The site on the flagellar export chaperone FliS from Algiphilus posed a problem of mixed chemistry. Its helices presented leucine, valine and tryptophan side chains close to charged residues and polar loops. A binder to such a surface has to shield the oily parts from water without burying a charge that lacks a partner.

Target sequence: MSLAYAQAVNHYGQSGPLAHAAEQSPHQLIECLLAGALSRIAQARRALATGDASARGLHSSRVIDIIGYLDGILDPKAGGELTTRLRSLYDYCIRRIFEANTRQDDAAYQEVADLISEVKSAWDQLPSRMHAAEVSPS

The starting design was a helical minibinder of 94 residues: EAFRRYFGKDLDEETRAKREFAENYLAPELERAFDEGADEEELLERAERALERFLEDHKDDGFTRELVEYWWPGILFLILVDLKMRRREEDDDD

Modelled complex:
Amino acid sequence: MSLAYAQAVNHYGQSGPLAHAAEQSPHQLIECLLAGALSRIAQARRALATGDASARGLHSSRVIDIIGYLDGILDPKAGGELTTRLRSLYDYCIRRIFEANTRQDDAAYQEVADLISEVKSAWDQLPSRMHAAEVSPS
Amino acid sequence: EAFRRYFGKDLDEETRAKREFAENYLAPELERAFDEGADEEELLERAERALERFLEDHKDDGFTRELVEYWWPGILFLILVDLKMRRREEDDDD
């Protein structure tokens, strides 16, 4: 996994998860992760509003896990400075979620939701012909 | 390291080409288009032209459209994220 994580996700998605051939693509996987992170932030915010500290911690931990995975699949060599900037954004989001949870700070949850929404918007803007970049496994 | 300079050019060449495409072809084109208010369709058209220029400039280097299009969704995504964050920073002057 030391090679290009973003490139590996595209390659892996084309050759690995062929069991999802009817619906799965590298684009769909990343879309689901981004949507999942947003859903978990919303659930953490609801848990904050109802005083459910256990649920707040669980959902915050899941957000951190999802963003950490998105960070881990980035290819540090493929995008150069652009990849570094996105990793810094993800790193900031992880720290802010941790702070939102420990300080019970709804505005911090909202900030991360806004940032991840922008990332998802960019991902959703990729043209459909790029979503189905298919390559045979060998 | 000296071996890599002589014979490892195919690995390092691909990495250099990805960065050159992203930084010298695609990002500058999309930054201009984004600053001009281009919509999604126009941004993608500008991205296609940047790809065509890159392929023409490197036609003798063995980089095919298929190979570059394999890199491209991730690179385009990174550029779009960067531009959106720049727009947000310009609007959110703390």

A script chose the edits, and each variant was made from the running best and compared with it. All structures and outcomes came from modelling, so every statement about binding is a prediction and not a measurement.

## Variant 1: F77S and V81Y

F77S with V81Y was predicted to bind far more weakly, and the start remained the running best. On the binder's fourth helix, Phe77 had nestled among the target's Leu86, Val119, Ala122, Trp123 and Leu126, while Val81 had met target Val119. The model could not place the variant reliably. Serine probably left a hydrophobic hollow unfilled, and tyrosine may have crowded a space suited to valine.

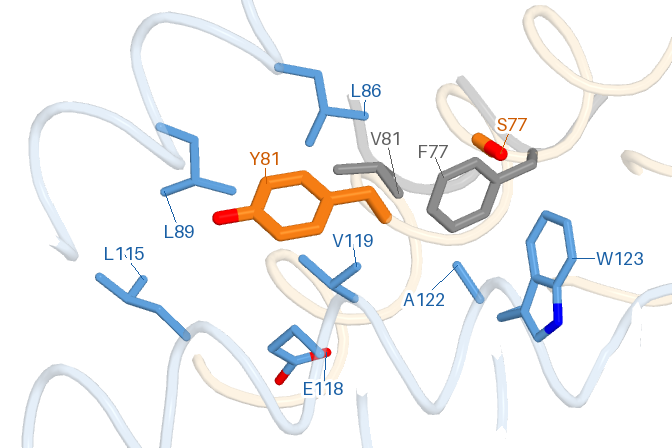
F77S and V81Y laid onto the earlier pose near target Leu86, Val119 and Trp123, with old side chains gray, new ones orange and target residues blue. Throughout, dashed lines are the polar contacts of just the one model drawn; a bond that most other predictions lack is treated as absent in the text.

## Variant 2: R19E and D82P

Pairing R19E with D82P ranked far worse. Binder Arg19, on the second helix, had no stable contact, but Asp82 had leaned on target Leu82 and formed a salt bridge with target Arg85. No dependable pose emerged. Proline removed that charge and, lacking a backbone amide hydrogen, may also have distorted the fourth helix.

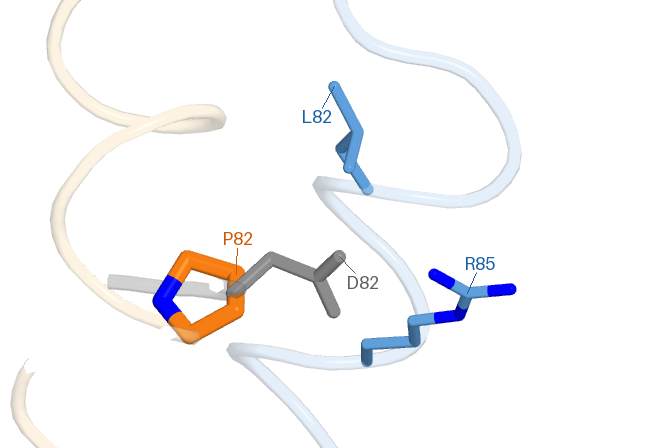
D82P laid onto the earlier pose beside target Leu82 and Arg85.

## Variant 3: F77L and D82L

The calculation strongly disfavored F77L with D82L and left the binder's placement uncertain. Leucine kept position 77 hydrophobic but lacked the ring's broad face, and at position 82 it could not pair with target Arg85. Either loss could have been responsible.

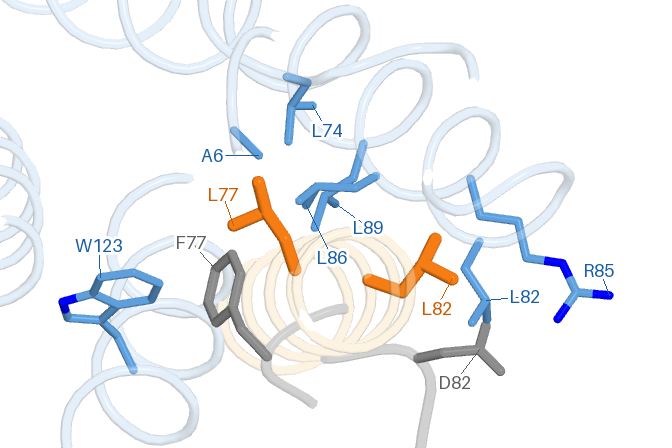
F77L and D82L laid onto the earlier pose near target Leu82, Arg85, Leu86 and Trp123.

## Variant 4: E48D and L80S

E48D and L80S made the design less likely to bind, by the model. Glu48, on the binder's third helix, had formed a salt bridge with target Arg129, and binder Leu80 had covered target Ala122. The new pose was too uncertain to read, but aspartate's shorter reach or serine's smaller, polar surface might explain the decline.

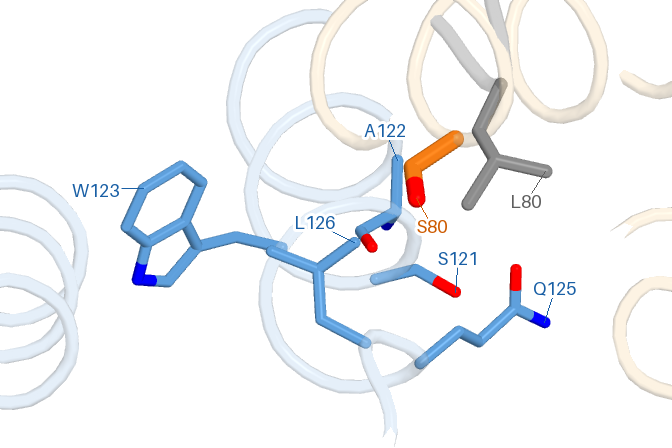
L80S laid onto the earlier pose near target Ala122, Gln125 and Leu126.

## Variant 5: K18F and L44Y

K18F plus L44Y was predicted to weaken binding greatly. Binder Lys18 had rested against target Ala78, and binder Leu44 against target Pro127, both partners lying in loops. Rigid aromatic rings may have fitted poorly there, though the model gave no trustworthy arrangement to check.

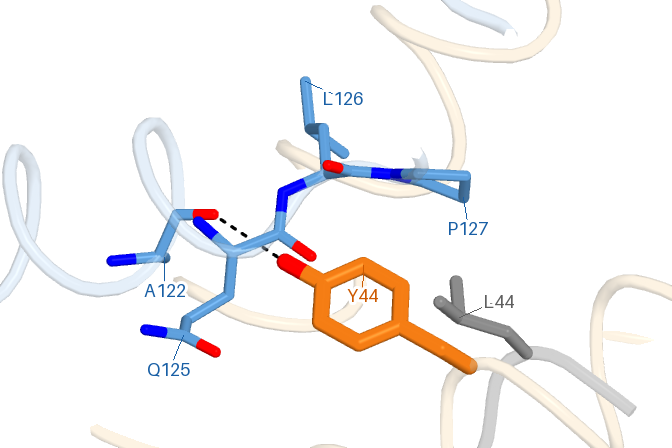
L44Y with target Ala122, Gln125, Leu126 and Pro127.

## Variant 6: E20R and D92A

The variant carrying E20R and D92A ranked better and became the running best. Neither position, on the binder's second and fourth helices respectively, held a steady contact before or after, so direct contacts did not explain the gain. The binder did shift on the target. In the new pose its Phe77 also reached target Pro137, and its Tyr70 no longer rested on target Gln7.

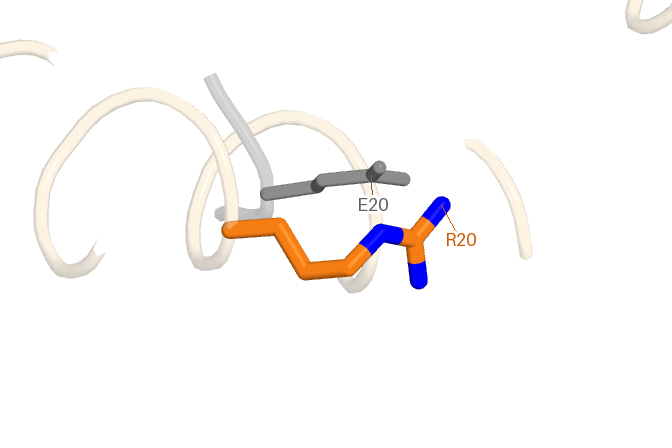
E20R, with no target residue close enough to be drawn.

## Variant 7: F77V and D82N

Against the new running best, F77V with D82N was far less likely to bind, by the model, and had no reliable pose. Valine was probably too short to reach all of Phe77's partners, and its branching suits helices poorly. Asparagine kept roughly the shape of Asp82 but gave up the charge facing target Arg85.

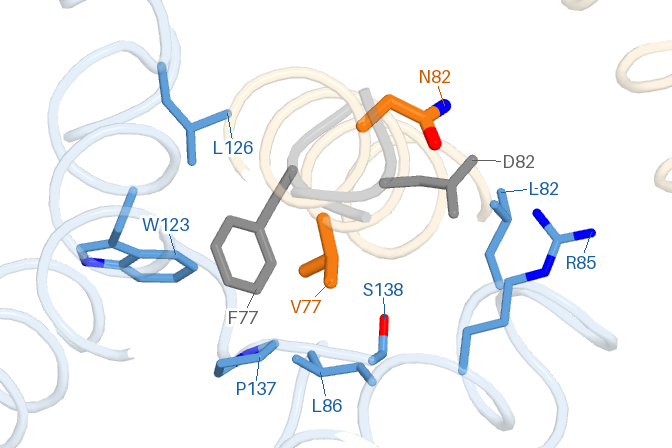
F77V and D82N laid onto the earlier pose near target Leu82, Arg85, Leu86 and Trp123.

## Variant 8: Y70F and F77M

Y70F and F77M together ranked far worse. The model settled on no convincing complex. Since binder Tyr70 had no lasting contact to lose, suspicion fell mainly on position 77, where flexible methionine may have been a poor substitute for a flat ring against target Trp123.

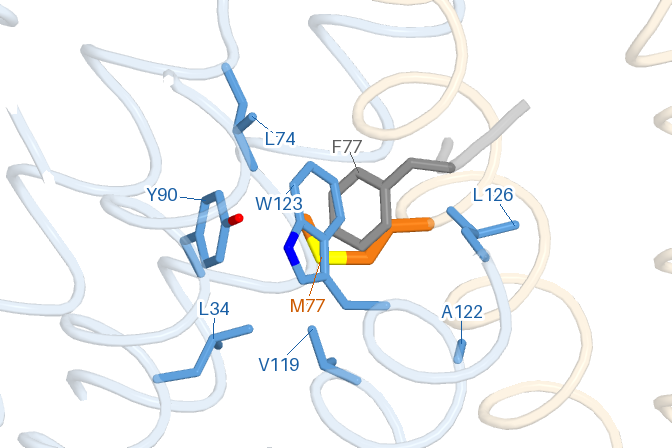
F77M among target Val119, Ala122, Trp123 and Leu126.

## Variant 9: K9A and F77L

With K9A and F77L, the design was predicted to bind much more weakly, and its placement was unresolved. Lys9, in a binder loop, had made no consistent contact. Leucine at 77 had now fared badly alongside two different edits, suggesting that hydrophobicity alone was not enough there.

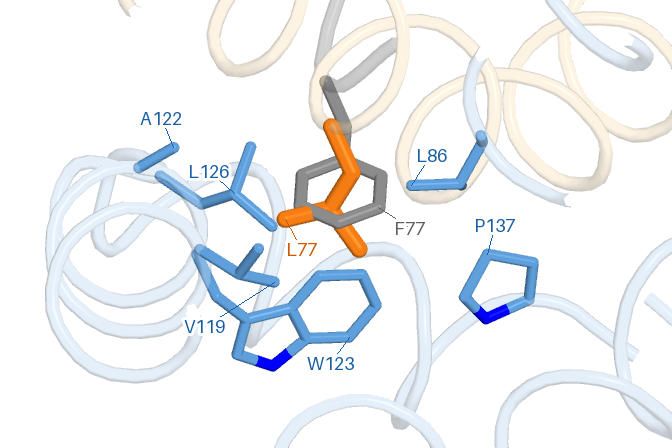
F77L among target Leu86, Val119, Trp123 and Leu126.

## Variant 10: F77Y and I79M

F77Y with I79M was heavily disfavored by the calculation. Binder Ile79 had only grazed target Leu82, whereas Phe77 had been surrounded by nonpolar groups. Tyrosine kept the ring but added a hydroxyl that may have lacked room or a hydrogen-bond partner. Without a credible pose, this remained an inference.

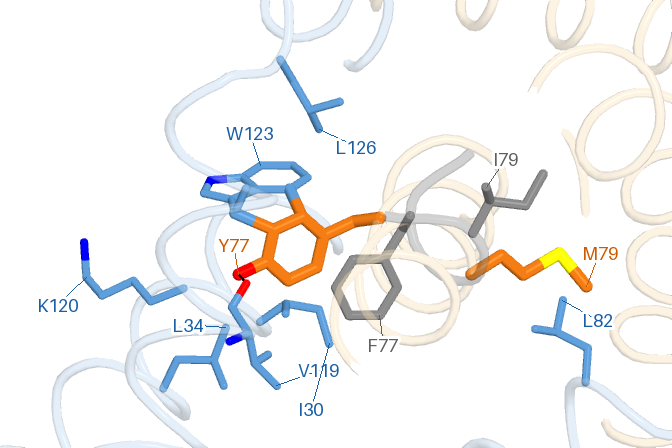
F77Y and I79M near target Leu82, Val119, Trp123 and Leu126.

## Variant 11: Y70W and D82A

Combining Y70W and D82A was predicted to weaken binding sharply. Even with binder Phe77 intact, no secure pose was found. Alanine could not keep the salt bridge to target Arg85, a plausible cause, although the bulky tryptophan at a previously unengaged position could also have interfered.

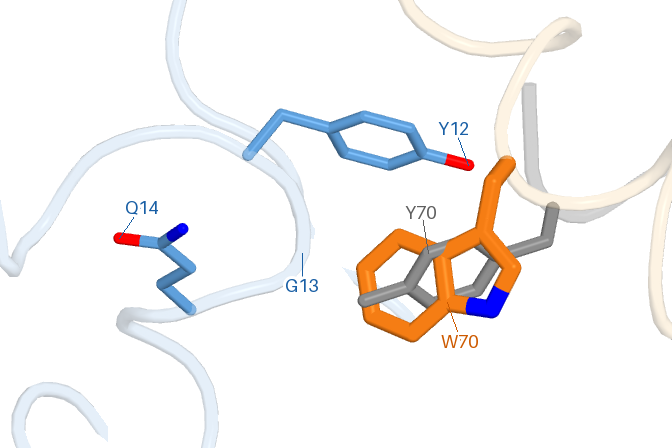
Y70W laid onto the earlier pose near target Tyr12, Gly13 and Gln14.

## Variant 12: W72Q and F77W

W72Q with F77W ranked far worse and could not be positioned with confidence. Binder Trp72 had lain against target Met130, and glutamine offered less nonpolar surface for that role. At position 77, tryptophan's double ring may have exceeded the space that phenylalanine had filled.

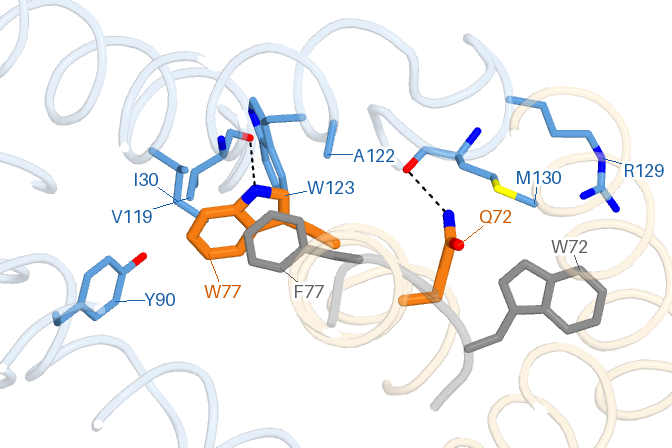
F77W and W72Q near target Val119, Trp123, Arg129 and Met130.

## Variant 13: E31R and K84R

E31R and K84R left predicted binding about the same and were not kept. Binder position 31 had no steady partner in either form. Lys84 had lain along the target's Glu118, Ser121 and Ala122, hydrogen bonding to Ser121 and Gln125. Arginine preserved the packing and the Gln125 bond but traded the Ser121 bond for a salt bridge with Glu118, apparently an even exchange.

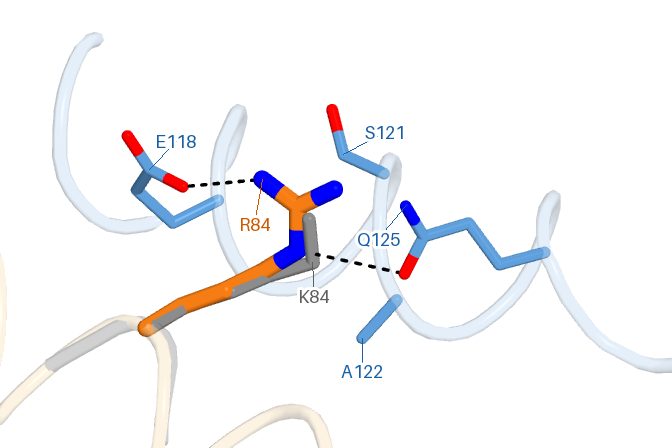
K84R with target Glu118, Ser121, Ala122 and Gln125.

## Variant 14: F77R and K84S

By the model, F77R with K84S was much less likely to bind. No clear pose resulted. In the old arrangement, arginine would have carried a charge into the hydrophobic patch around target Val119 and Trp123, while serine would probably have fallen short of Lys84's partners.

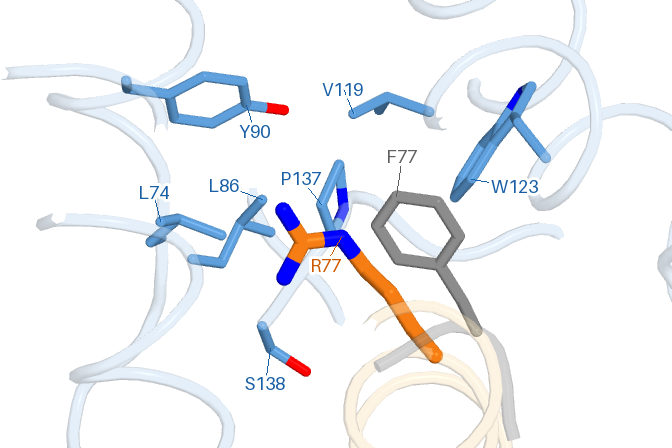
F77R laid onto the earlier pose near target Leu86, Tyr90, Val119 and Trp123.

## Variant 15: P28E and Y70R

The design with P28E and Y70R was predicted to bind far more tightly and became the running best. Neither position touched the target consistently before or after, but the pose moved. On the binder's first helix, Ala2 and Tyr6 gained contact with target Pro26, and Phe3 with target Ile73. Meanwhile, binder Leu44, Trp72 and Leu78 parted from target Pro127, Met130 and Thr83, respectively.

Replacing a proline within the second helix may have regularized it and helped the first helix reach the target. The two edits were never separated, however, so neither could take the credit.

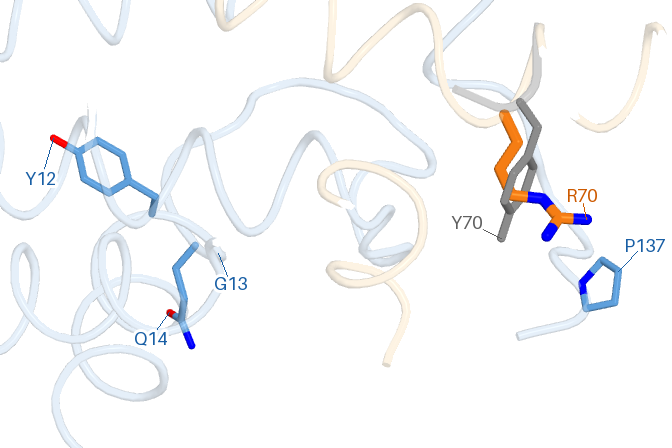
Y70R near target Tyr12, Gly13, Gln14 and Pro137.

## Variant 16: K9R and E23Q

K9R with E23Q ranked about level with the running best and was not carried forward. Arginine retained binder Lys9's hydrogen bond to the backbone of target Gly72 and added contact with target Ile73. Glutamine stayed against target Leu82, as Glu23 had, and also bonded to the backbone of target Gly79. Other changes may have offset these additions: binder Arg16 approached the like charge of target Lys77, and binder Ile79 and Met85 lost some packing.

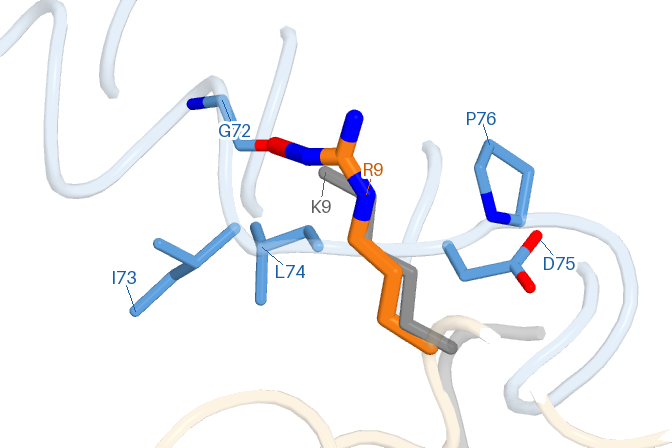
K9R beside target Gly72, Ile73, Leu74 and Asp75.

## Variant 17: R16E and L76G

The calculation disfavored R16E with L76G, and both edits were dropped. Arg16, on the binder's second helix, had formed a salt bridge with target Asp75. Glutamate still touched target Lys77 and Ala78 but set two negative charges side by side. Glycine lost binder Leu76's contact with target Leu126 and may have loosened the fourth helix. Either edit could have contributed.

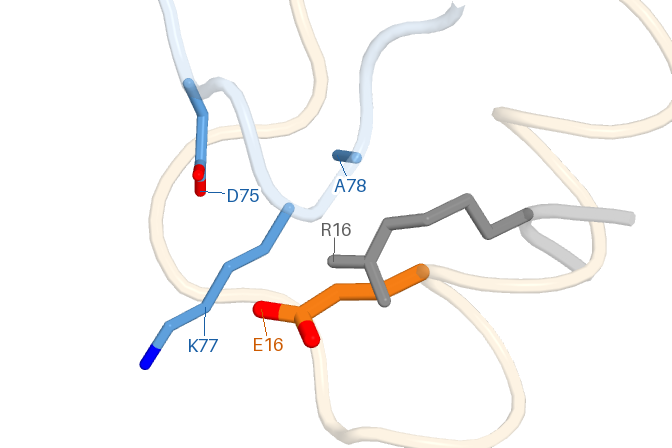
R16E with target Asp75, Lys77 and Ala78.

## The overall best

Variant 15 was the overall best, carrying E20R, P28E, Y70R and D92A. It ranked far better than the start, and its interface was predicted with confidence.

Final sequence: EAFRRYFGKDLDEETRAKRRFAENYLAEELERAFDEGADEEELLERAERALERFLEDHKDDGFTRELVERWWPGILFLILVDLKMRRREEDADD

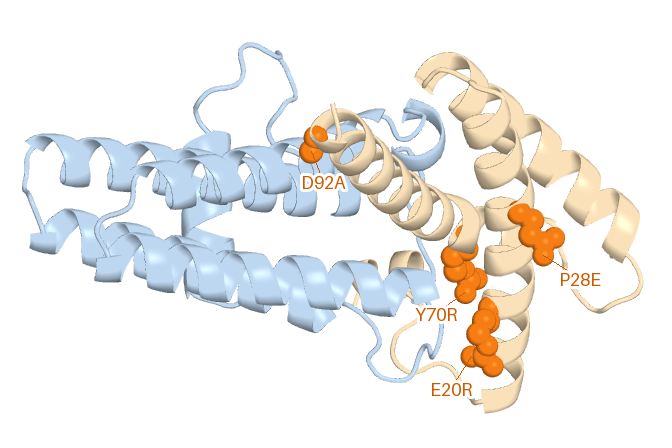
The final complex, with the target pale blue, the binder pale orange and side chains that differ from the start as orange spheres.

## What this target wanted

The predictions favored a hydrophobic face on the binder's fourth helix, with Phe77 against the target's Leu86, Val119, Ala122, Trp123 and Leu126, supported by binder Leu76, Leu78, Leu80, Val81 and Met85. Every variant that replaced Phe77 ranked far worse, although each carried a second edit. In the final model, the first helix added an aromatic patch of Phe3, Tyr6 and Phe7 around target Pro26, Ile73 and Trp123.

Around that core, the calculation favored complementary polar groups: an acid at binder position 82 facing target Arg85, a base at 16 facing target Asp75, and a long basic side chain, lysine or arginine, at 84. It disfavored variants that removed or reversed those charges, shrank the contacting leucines, or put proline or glycine into the fourth helix. Both predicted gains came from editing positions without steady target contacts while leaving the contacting side chains intact.